The target is a nuclear transport factor 2 family protein from Providencia, or possibly one domain of it. The site studied here comprised a helix and the strands and loops beside it, and the binder was a nanobody.

Target sequence: MTNAQWVTQALNVVLGEDIGSLSVAKQYFSDKYIQVVDGKQINFNEFIAHLQVLKEATESIVITIKSIAEGDGCVHTQHLAKATKKDGSISEFEVFACFQIEDGKIIGHVFNPVINL

Starting nanobody: QVQLQESGGGLVQAGGSLRLSCATSTHLSDLLSVAWFRQAPGKEREFVAVLDLAWGFTDYANSVKNRFTISRDNAKNTVYLQMNSLKPEDTAVYYCAASSEFKPLKNSDNYGNWGQGTQVTVSS

Backbone model:
Amino acid sequence: MTNAQWVTQALNVVLGEDIGSLSVAKQYFSDKYIQVVDGKQINFNEFIAHLQVLKEATESIVITIKSIAEGDGCVHTQHLAKATKKDGSISEFEVFACFQIEDGKIIGHVFNPVINL
Amino acid sequence: QVQLQESGGGLVQAGGSLRLSCATSTHLSDLLSVAWFRQAPGKEREFVAVLDLAWGFTDYANSVKNRFTISRDNAKNTVYLQMNSLKPEDTAVYYCAASSEFKPLKNSDNYGNWGQGTQVTVSS
Repeated sequence: MTNAQWVTQALNVVLGEDIGSLSVAKQYFSDKYIQVVDGKQINFNEFIAHLQVLKEATESIVITIKSIAEGDGCVHTQHLAKATKKDGSISEFEVFACFQIEDGKIIGHVFNPVINL
Repeated sequence: QVQLQESGGGLVQAGGSLRLSCATSTHLSDLLSVAWFRQAPGKEREFVAVLDLAWGFTDYANSVKNRFTISRDNAKNTVYLQMNSLKPEDTAVYYCAASSEFKPLKNSDNYGNWGQGTQVTVSS
């Protein structure tokens, strides 16, 4: 499995199908994981807590990969996240992300989302 | 400790509009969510709207959906609540609240920082 295939699976499972599952997230993400969004640094525990909040607030989240590329221990994605709220209304946003991988686990994630497509 | 200050409340006729402002004492990037709650006399505080600052996700109480819009201005460290098509039932003290933790967004107990509130009165 390539790093790109691994990240694709992580996005679909951890942010989608099994959103909020600590045990599933640990299969793809290091406990040393750091996420940077708009300059704010979020650790692994905060990342999982956020996914659990989003799970509670939504009916589903579906990830669509628009483009993906590998290089130098990093996977770059352009993907859409489609959140269906419990009343059926939809929020979509486009994410440009860089996933850093070490020892078969995602250790870093930097992104600049385009909020509210 | 983050300080929050609401403004923009007042008296308006039914069908009118108001925009509430919540000015924060810190950069919005230091916060994870900002929400509006309201409390009418003799009633419990109820959820109105929330903005998840990490994703930009927004959600609303059913009673205000499609009439109210929550938004932000990062340069001014301010979150807004645009309230359109106001009804007498919207009469309440409106509070902004902020959290620096990822907890369920609609529960008032999950917010550690609160403004003092601004009165909104909608006359028939």

All structures and outcomes were computed, not measured, with each effect judged by how a predicted interface scored. Residues are numbered sequentially along each chain, not by an antibody scheme. Every edit was made in the nanobody, and each design was built from and compared with the best so far, called the reference.

## Design 1: p.Trp55Phe

Trp55, in CDR2, lay against the target's His50, Leu54, Ile61 and Phe93. With phenylalanine in its place, the design came out far behind in the prediction, and the starting nanobody remained the reference. No reliable binding arrangement emerged. In this setting, the smaller ring may have been unable to anchor the loop on that largely hydrophobic patch.

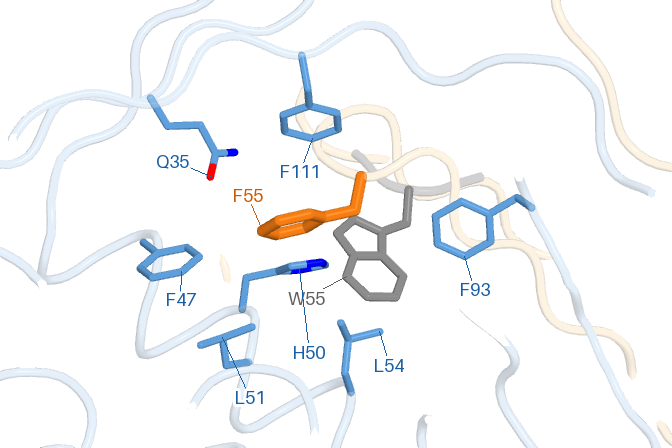
The p.Trp55Phe edit near target His50, Leu54 and Phe93, with the old side chain gray, the new one orange and target residues blue. Only one of the repeated predictions is pictured each time, with dashes for its possible hydrogen bonds; the text goes by what most predictions agree on, which may be fewer bonds.

## Design 2: p.Leu32Tyr and p.Ala54Val

Leu32, in CDR1, rested on target Lys40, while Ala54, in CDR2, only grazed target Val37 and His50. The pair of edits was superior by the score and entered the reference. Tyr32 kept the Lys40 contact and hydrogen-bonded to target Glu46, and Val54 packed against target Val37, Ile42 and His50. Either the added polar contact or the fuller packing could have helped.

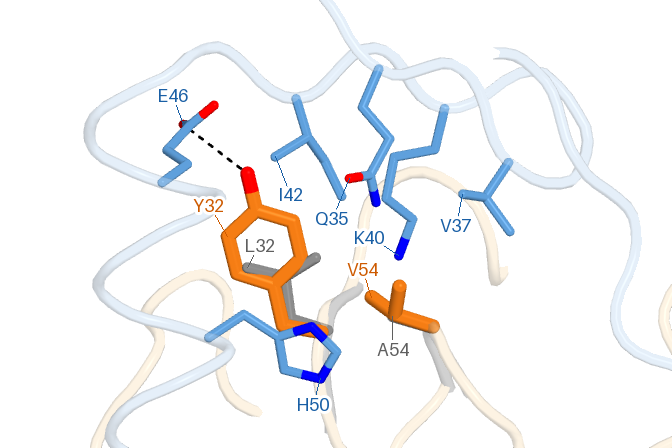
The p.Leu32Tyr and p.Ala54Val edits beside target Val37, Lys40, Ile42, Glu46 and His50.

## Design 3: p.Trp55Phe and p.Phe102Asp

Trp55 now touched target His50, Leu54, Ile61, Ala81 and Phe93, and Phe102, in CDR3, lay on target Glu46, Ala49 and His50. This design came out ahead in the prediction and became the reference.

The nanobody shifted position. Phe55 settled among target Gln35, Phe47, His50, Leu51 and Leu54, while Asp102 hydrogen-bonded to the side chain and backbone of His50. The binder's Val54 and Thr58 gained hydrogen bonds to target Gln35 and Asn116, respectively. Tyr32 lost its bond to Glu46, and Val54 left Val37 and Ile42. Since p.Trp55Phe had hurt in design 1, its value evidently depended on the accompanying residues.

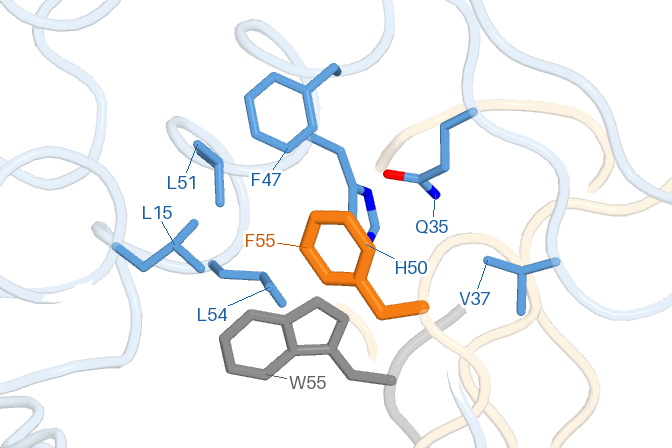
The p.Trp55Phe edit among target Gln35, Phe47, His50, Leu51 and Leu54.

## Design 4: p.Pro104Tyr

Pro104, in CDR3, sat against Val53 on the target helix. Tyrosine there was expected to hurt, and the reference stood. Tyr104 touched target Ala57 instead, and framework Arg72 met target Asp38. However, the binder's Asp52 stopped packing on His50, and its Lys106 lost a salt bridge to target Asp87. Proline's rigidity may have held the loop in a useful shape.

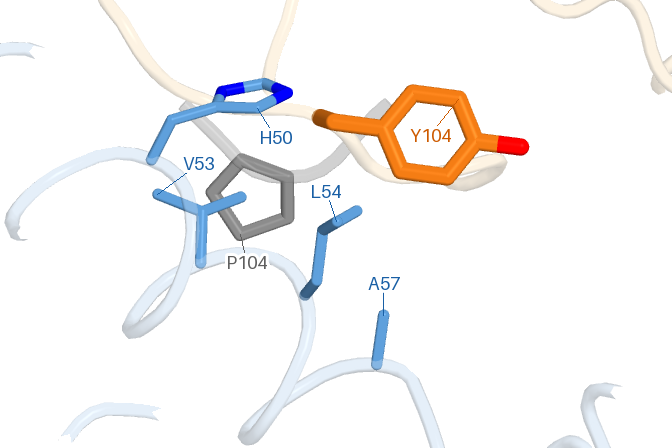
The p.Pro104Tyr edit near target Val53, Leu54 and Ala57.

## Design 5: p.Gly56Pro

Gly56, in CDR2, made only glancing contact with target Val37 and Val114. The proline design was inferior by the score and was set aside. Pro56 reached target Phe93 and Phe111, but the nanobody moved. Although other contacts formed, Phe55 lost target Gln35 and Leu51, and the binder's Phe57 lost Phe93. Proline restricts the backbone, which probably disturbed the seating of its aromatic neighbors.

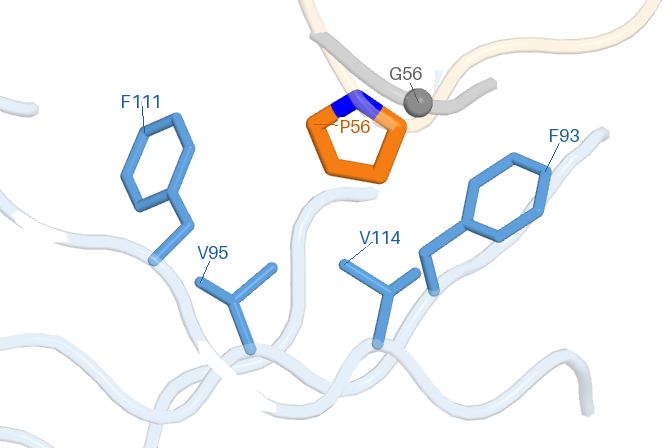
The p.Gly56Pro edit near target Phe93, Phe111 and Val114, with the old binder laid onto the new pose.

## Design 6: p.Lys106Glu

Lys106, in CDR3, formed a salt bridge with target Asp87 but also lay close to the like charge of target Lys85. Reversing its charge put the design ahead in the prediction, and Glu106 joined the reference. The glutamate paired with Lys85. Turning that repulsion into an attraction apparently outweighed giving up Asp87.

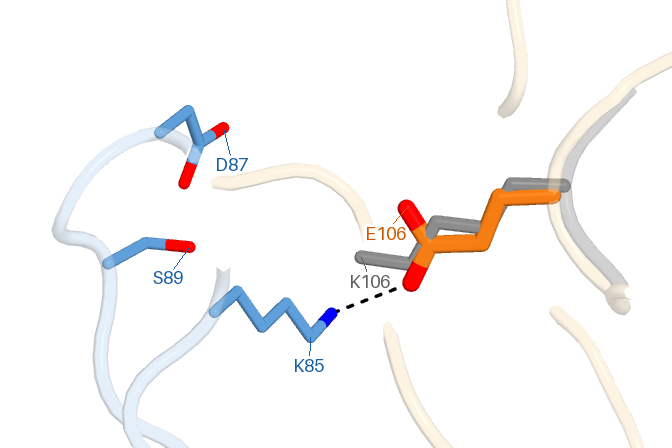
The p.Lys106Glu edit beside target Lys85, Asp87 and Ser89.

## Design 7: p.Asp59Thr and p.Lys103Trp

Asp59, in CDR2, made a salt bridge to target Lys85 and a hydrogen bond to target Ser91. Lys103, in CDR3, just brushed target Val53. Together the edits were expected to hurt greatly, and neither was kept. Thr59 touched target Phe93, and Trp103 lay on target Glu46, Ala49 and His50. This packing seemingly could not replace the polar contacts, though the tryptophan may have carried its own cost.

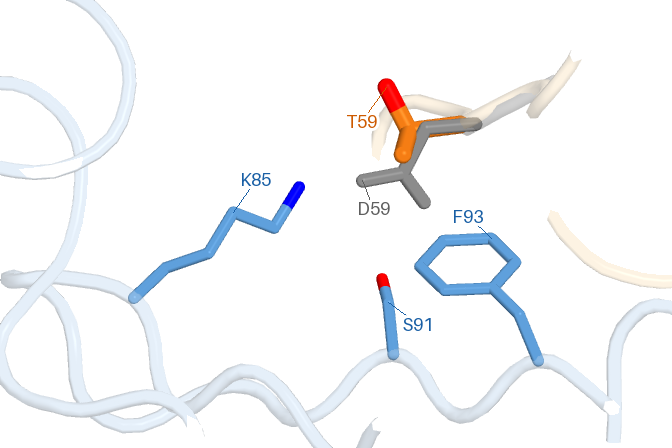
The p.Asp59Thr edit near target Lys85, Ser91 and Phe93.

## Design 8: p.Phe55Thr and p.Asp102Arg

Phe55 nestled among target Gln35, Phe47, His50, Leu51, Leu54 and Phe111, and Asp102 hydrogen-bonded to His50. By the score, the design was far inferior and was dropped. It could not be placed on the target with confidence. Threonine would leave much of the ring's space empty, and arginine is longer than aspartate and opposite in charge, so either could have been responsible.

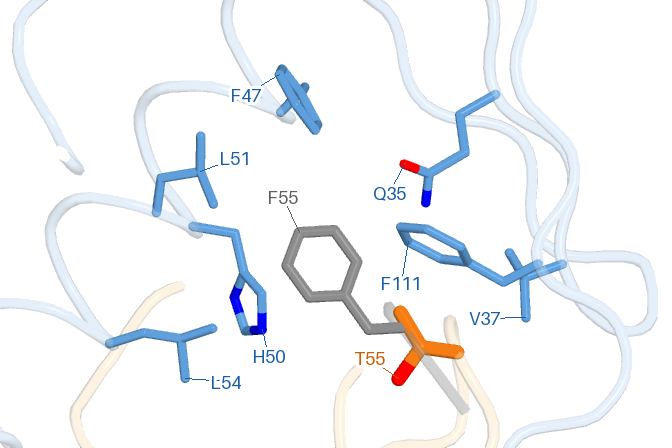
The p.Phe55Thr edit near target Phe47, His50 and Leu54, with the variant laid onto the earlier design's pose.

## Design 9: p.Phe55Trp and p.Phe57Lys

Phe55 occupied its pocket by the target helix, and Phe57, also in CDR2, covered target Leu54 and Phe93. The prediction placed this design far behind, leaving the reference unchanged. Trp55 touched target Gln35 and Ile42 and hydrogen-bonded to His50, but missed Phe47, Leu51, Leu54 and Phe111. Lys57 retained only Phe93, and the binder's Asp52 lost hold of His50. New CDR3 contacts probably could not offset the poorer hydrophobic fit.

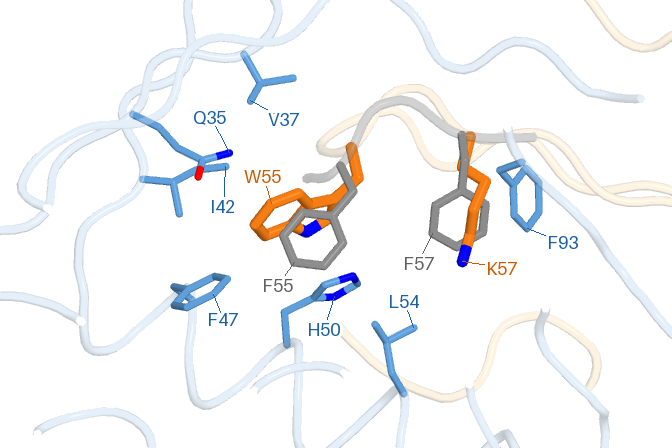
The p.Phe55Trp and p.Phe57Lys edits near target Gln35, Ile42, His50, Leu54 and Phe93.

## Design 10: p.Asp59Asn

Asp59 engaged target Lys85 and Ser91, and asparagine offered nearly the same shape without the charge. The edit was expected to hurt and was not adopted. Asn59 preserved the hydrogen bond to Ser91 but lost the salt bridge, which suggested that the negative charge itself mattered.

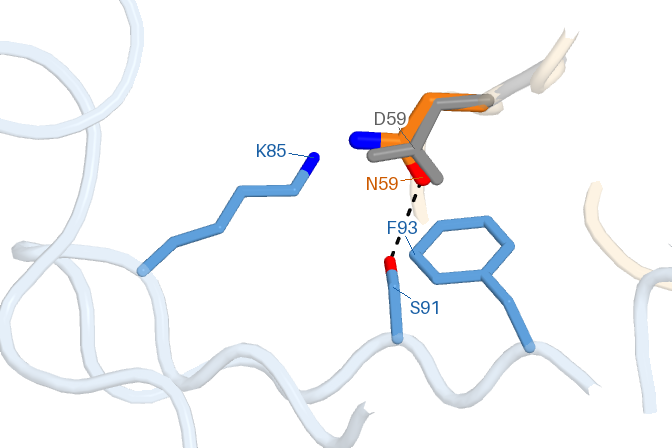
The p.Asp59Asn edit beside target Lys85 and Ser91.

## Design 11: p.Val54Ser and p.Asp102Phe

The binder's Val54 packed on target His50 and made a backbone hydrogen bond to target Gln35, while Asp102 bonded to His50. This combination fell far behind the reference in the prediction and was discarded. Ser54 kept the backbone bond but not the packing. Phe102 lay on target Glu46, Ala49 and His50 without hydrogen bonds. Tyr32 regained Glu46, while Pro104 left Val53. Both edits loosened the modelled grip on His50, a plausible cause.

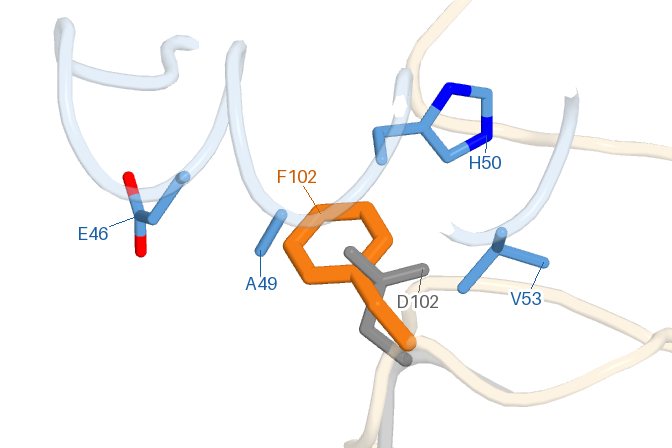
The p.Asp102Phe edit near target Glu46, Ala49 and His50.

## Design 12: p.Tyr32Leu and p.Glu106Leu

Tyr32 leaned on target Lys40, and Glu106 paired with target Lys85. The two leucines proved far inferior by the score and were not retained. No dependable pose was found. Leucine cannot form a salt bridge, and it offers Lys40 no aromatic face, but the separate costs remained unknown.

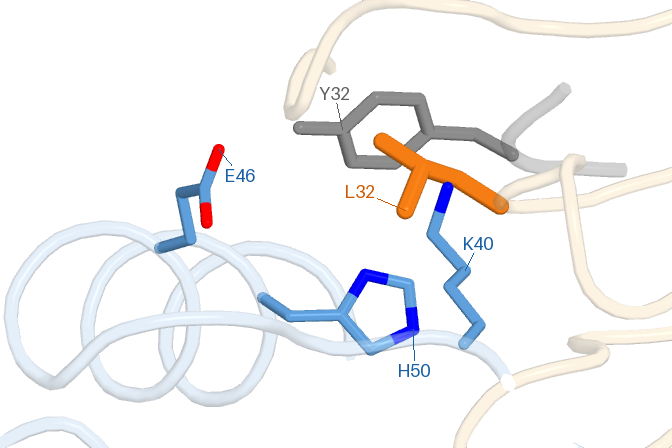
The p.Tyr32Leu edit near target Lys40, Glu46 and His50.

## Design 13: p.Tyr32Phe and p.Asp52Glu

Tyr32 contacted target Lys40, while Asp52, in CDR2, packed against and hydrogen-bonded to target His50. These chemically conservative edits were expected to hurt severely, so the reference held. The prediction settled on no convincing complex. Glutamate's extra length may have spoiled the bond to His50, or the tyrosine hydroxyl may have mattered in a way the reference's contacts did not reveal.

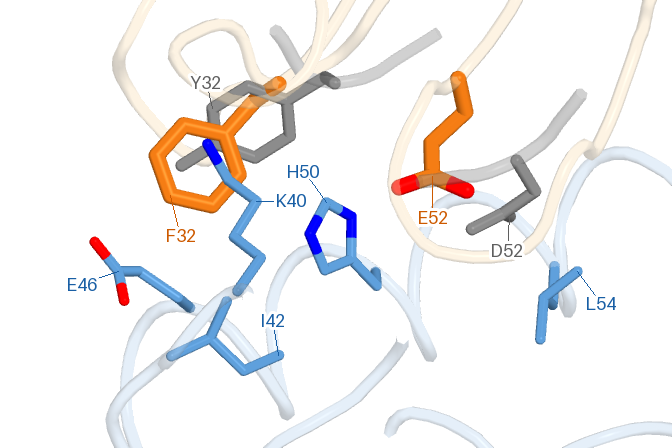
The p.Tyr32Phe and p.Asp52Glu edits near target Lys40, Glu46 and His50.

## Design 14: p.Asp59Ala

Alanine removed the carboxylate through which Asp59 held target Lys85 and Ser91. The design came out behind in the prediction and was passed over. Ala59 made no consistent contact with the target. As with asparagine, the missing salt bridge was the likely cost.

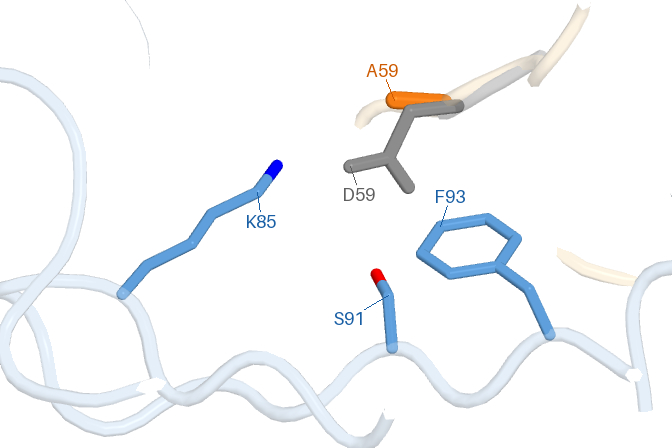
The p.Asp59Ala edit near target Lys85 and Ser91.

## Design 15: p.Phe55Tyr and p.Thr58Ile

Phe55 sat in its largely nonpolar pocket, and the binder's Thr58, in CDR2, hydrogen-bonded to target Asn116 through both backbone and side chain. The result was far inferior by the score, and the reference stayed. Tyr55 kept target Gln35, His50 and Phe111 but lost Phe47, Leu51 and Leu54. Ile58 retained only the backbone bond. Asp52 also left His50, and Phe57 left Leu54. A hydroxyl added to a greasy pocket and one removed from a polar contact may both have contributed.

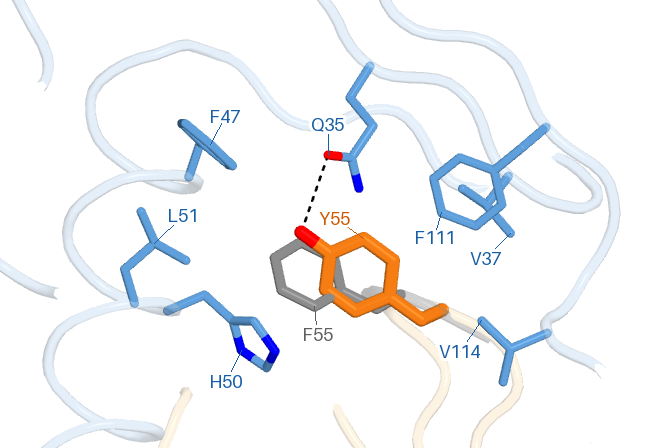
The p.Phe55Tyr edit near target Gln35, Phe47, His50, Leu51 and Phe111.

## Design 16: p.Asp102Phe

Asp102, hydrogen-bonded to target His50, was returned to the starting phenylalanine with no other edit. This was expected to hurt greatly, and aspartate was kept. No trustworthy pose remained. The comparison isolated position 102 and suggested that, with Phe55 present, the interface relied on the aspartate's bonds to His50.

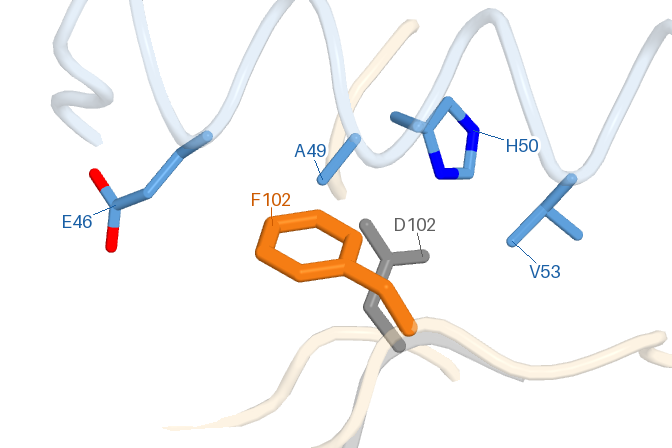
The p.Asp102Phe edit beside target Glu46, Ala49, His50 and Val53.

## Design 17: p.Asp59Trp

Asp59, the partner of target Lys85 and Ser91, gave way to a large aromatic residue. The design trailed the reference in the prediction and was not carried forward. Trp59 spread over the target's Thr58, Ala83, Lys85, Ile90 and Ser91, and the binder's Val54 and Phe57 gained packing. Yet the salt bridge was gone, Phe55 lost Gln35 and Phe111, and the binder's Thr58 lost its backbone bond to Asn116. Broader contact apparently did not compensate.

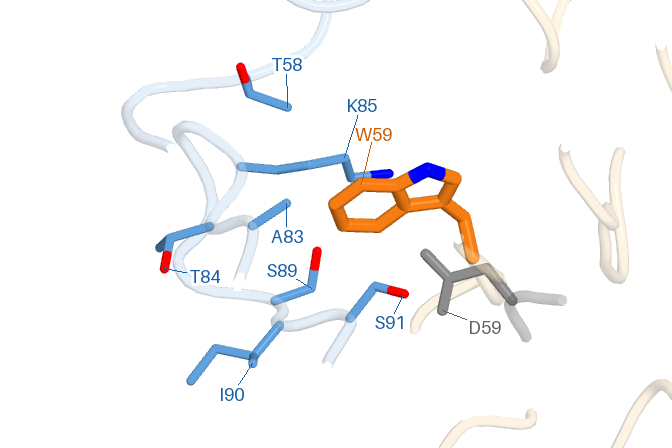
The p.Asp59Trp edit against target Thr58, Ala83, Lys85, Ile90 and Ser91.

## Design 18: p.Tyr32Arg and p.Gly56Lys

Tyr32 lay along target Lys40, and Gly56 skimmed target Val37 and Val114. With both made basic, the design was far inferior by the score and was rejected. Its placement on the target was uncertain. Arg32 might have repelled Lys40, and Lys56 might have crowded a nonpolar spot.

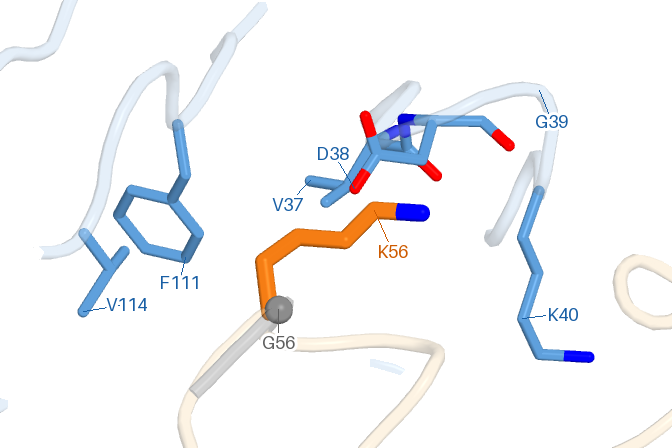
The p.Gly56Lys edit near target Val37, Phe111 and Val114, with the variant laid onto the earlier design's pose.

## The final design and the target's preferences

Design 6 was the best overall, carrying p.Leu32Tyr, p.Ala54Val, p.Trp55Phe, p.Phe102Asp and p.Lys106Glu. It came out far ahead of the start, with a confidently predicted interface.

Final nanobody: QVQLQESGGGLVQAGGSLRLSCATSTHLSDLYSVAWFRQAPGKEREFVAVLDLVFGFTDYANSVKNRFTISRDNAKNTVYLQMNSLKPEDTAVYYCAASSEDKPLENSDNYGNWGQGTQVTVSS

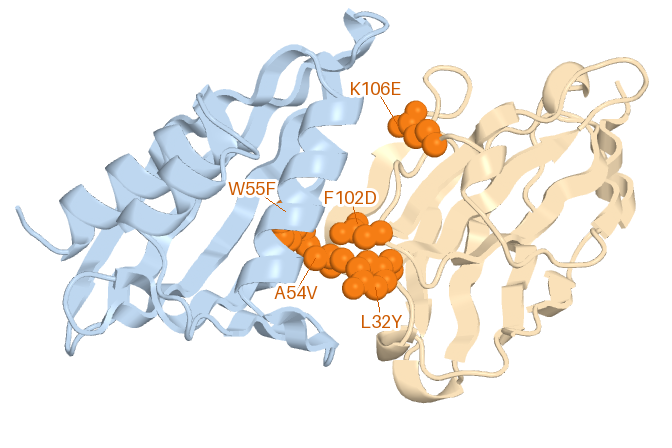
The whole final complex, with the target pale blue, the binder pale orange and side chains that differ from the start as orange spheres.

The predictions favored a binder that surrounded target His50, with Asp52 and Asp102 supplying hydrogen bonds and Val54 and Phe55 supplying packing. Phenylalanine at 55 suited the pocket lined by target Phe47, Leu51, Leu54 and Phe111, but it was favored only in the company of Asp102. Nearby, Phe57 covered target Leu54 and Phe93.

Facing target Lys85, the predictions favored acidic side chains at binder positions 59 and 106, each supported by single edits. Tyr32 against target Lys40 and the binder's Thr58 against target Asn116 also belonged to the preferred interface, although, like positions 52, 54 and 57, they were never edited alone.

The predictions argued against removing the charge at 59, placing lysine at 106, restoring phenylalanine at 102, or replacing Gly56 with proline or Pro104 with tyrosine. Added bulk that displaced established contacts was repeatedly disfavored, even when it made new ones.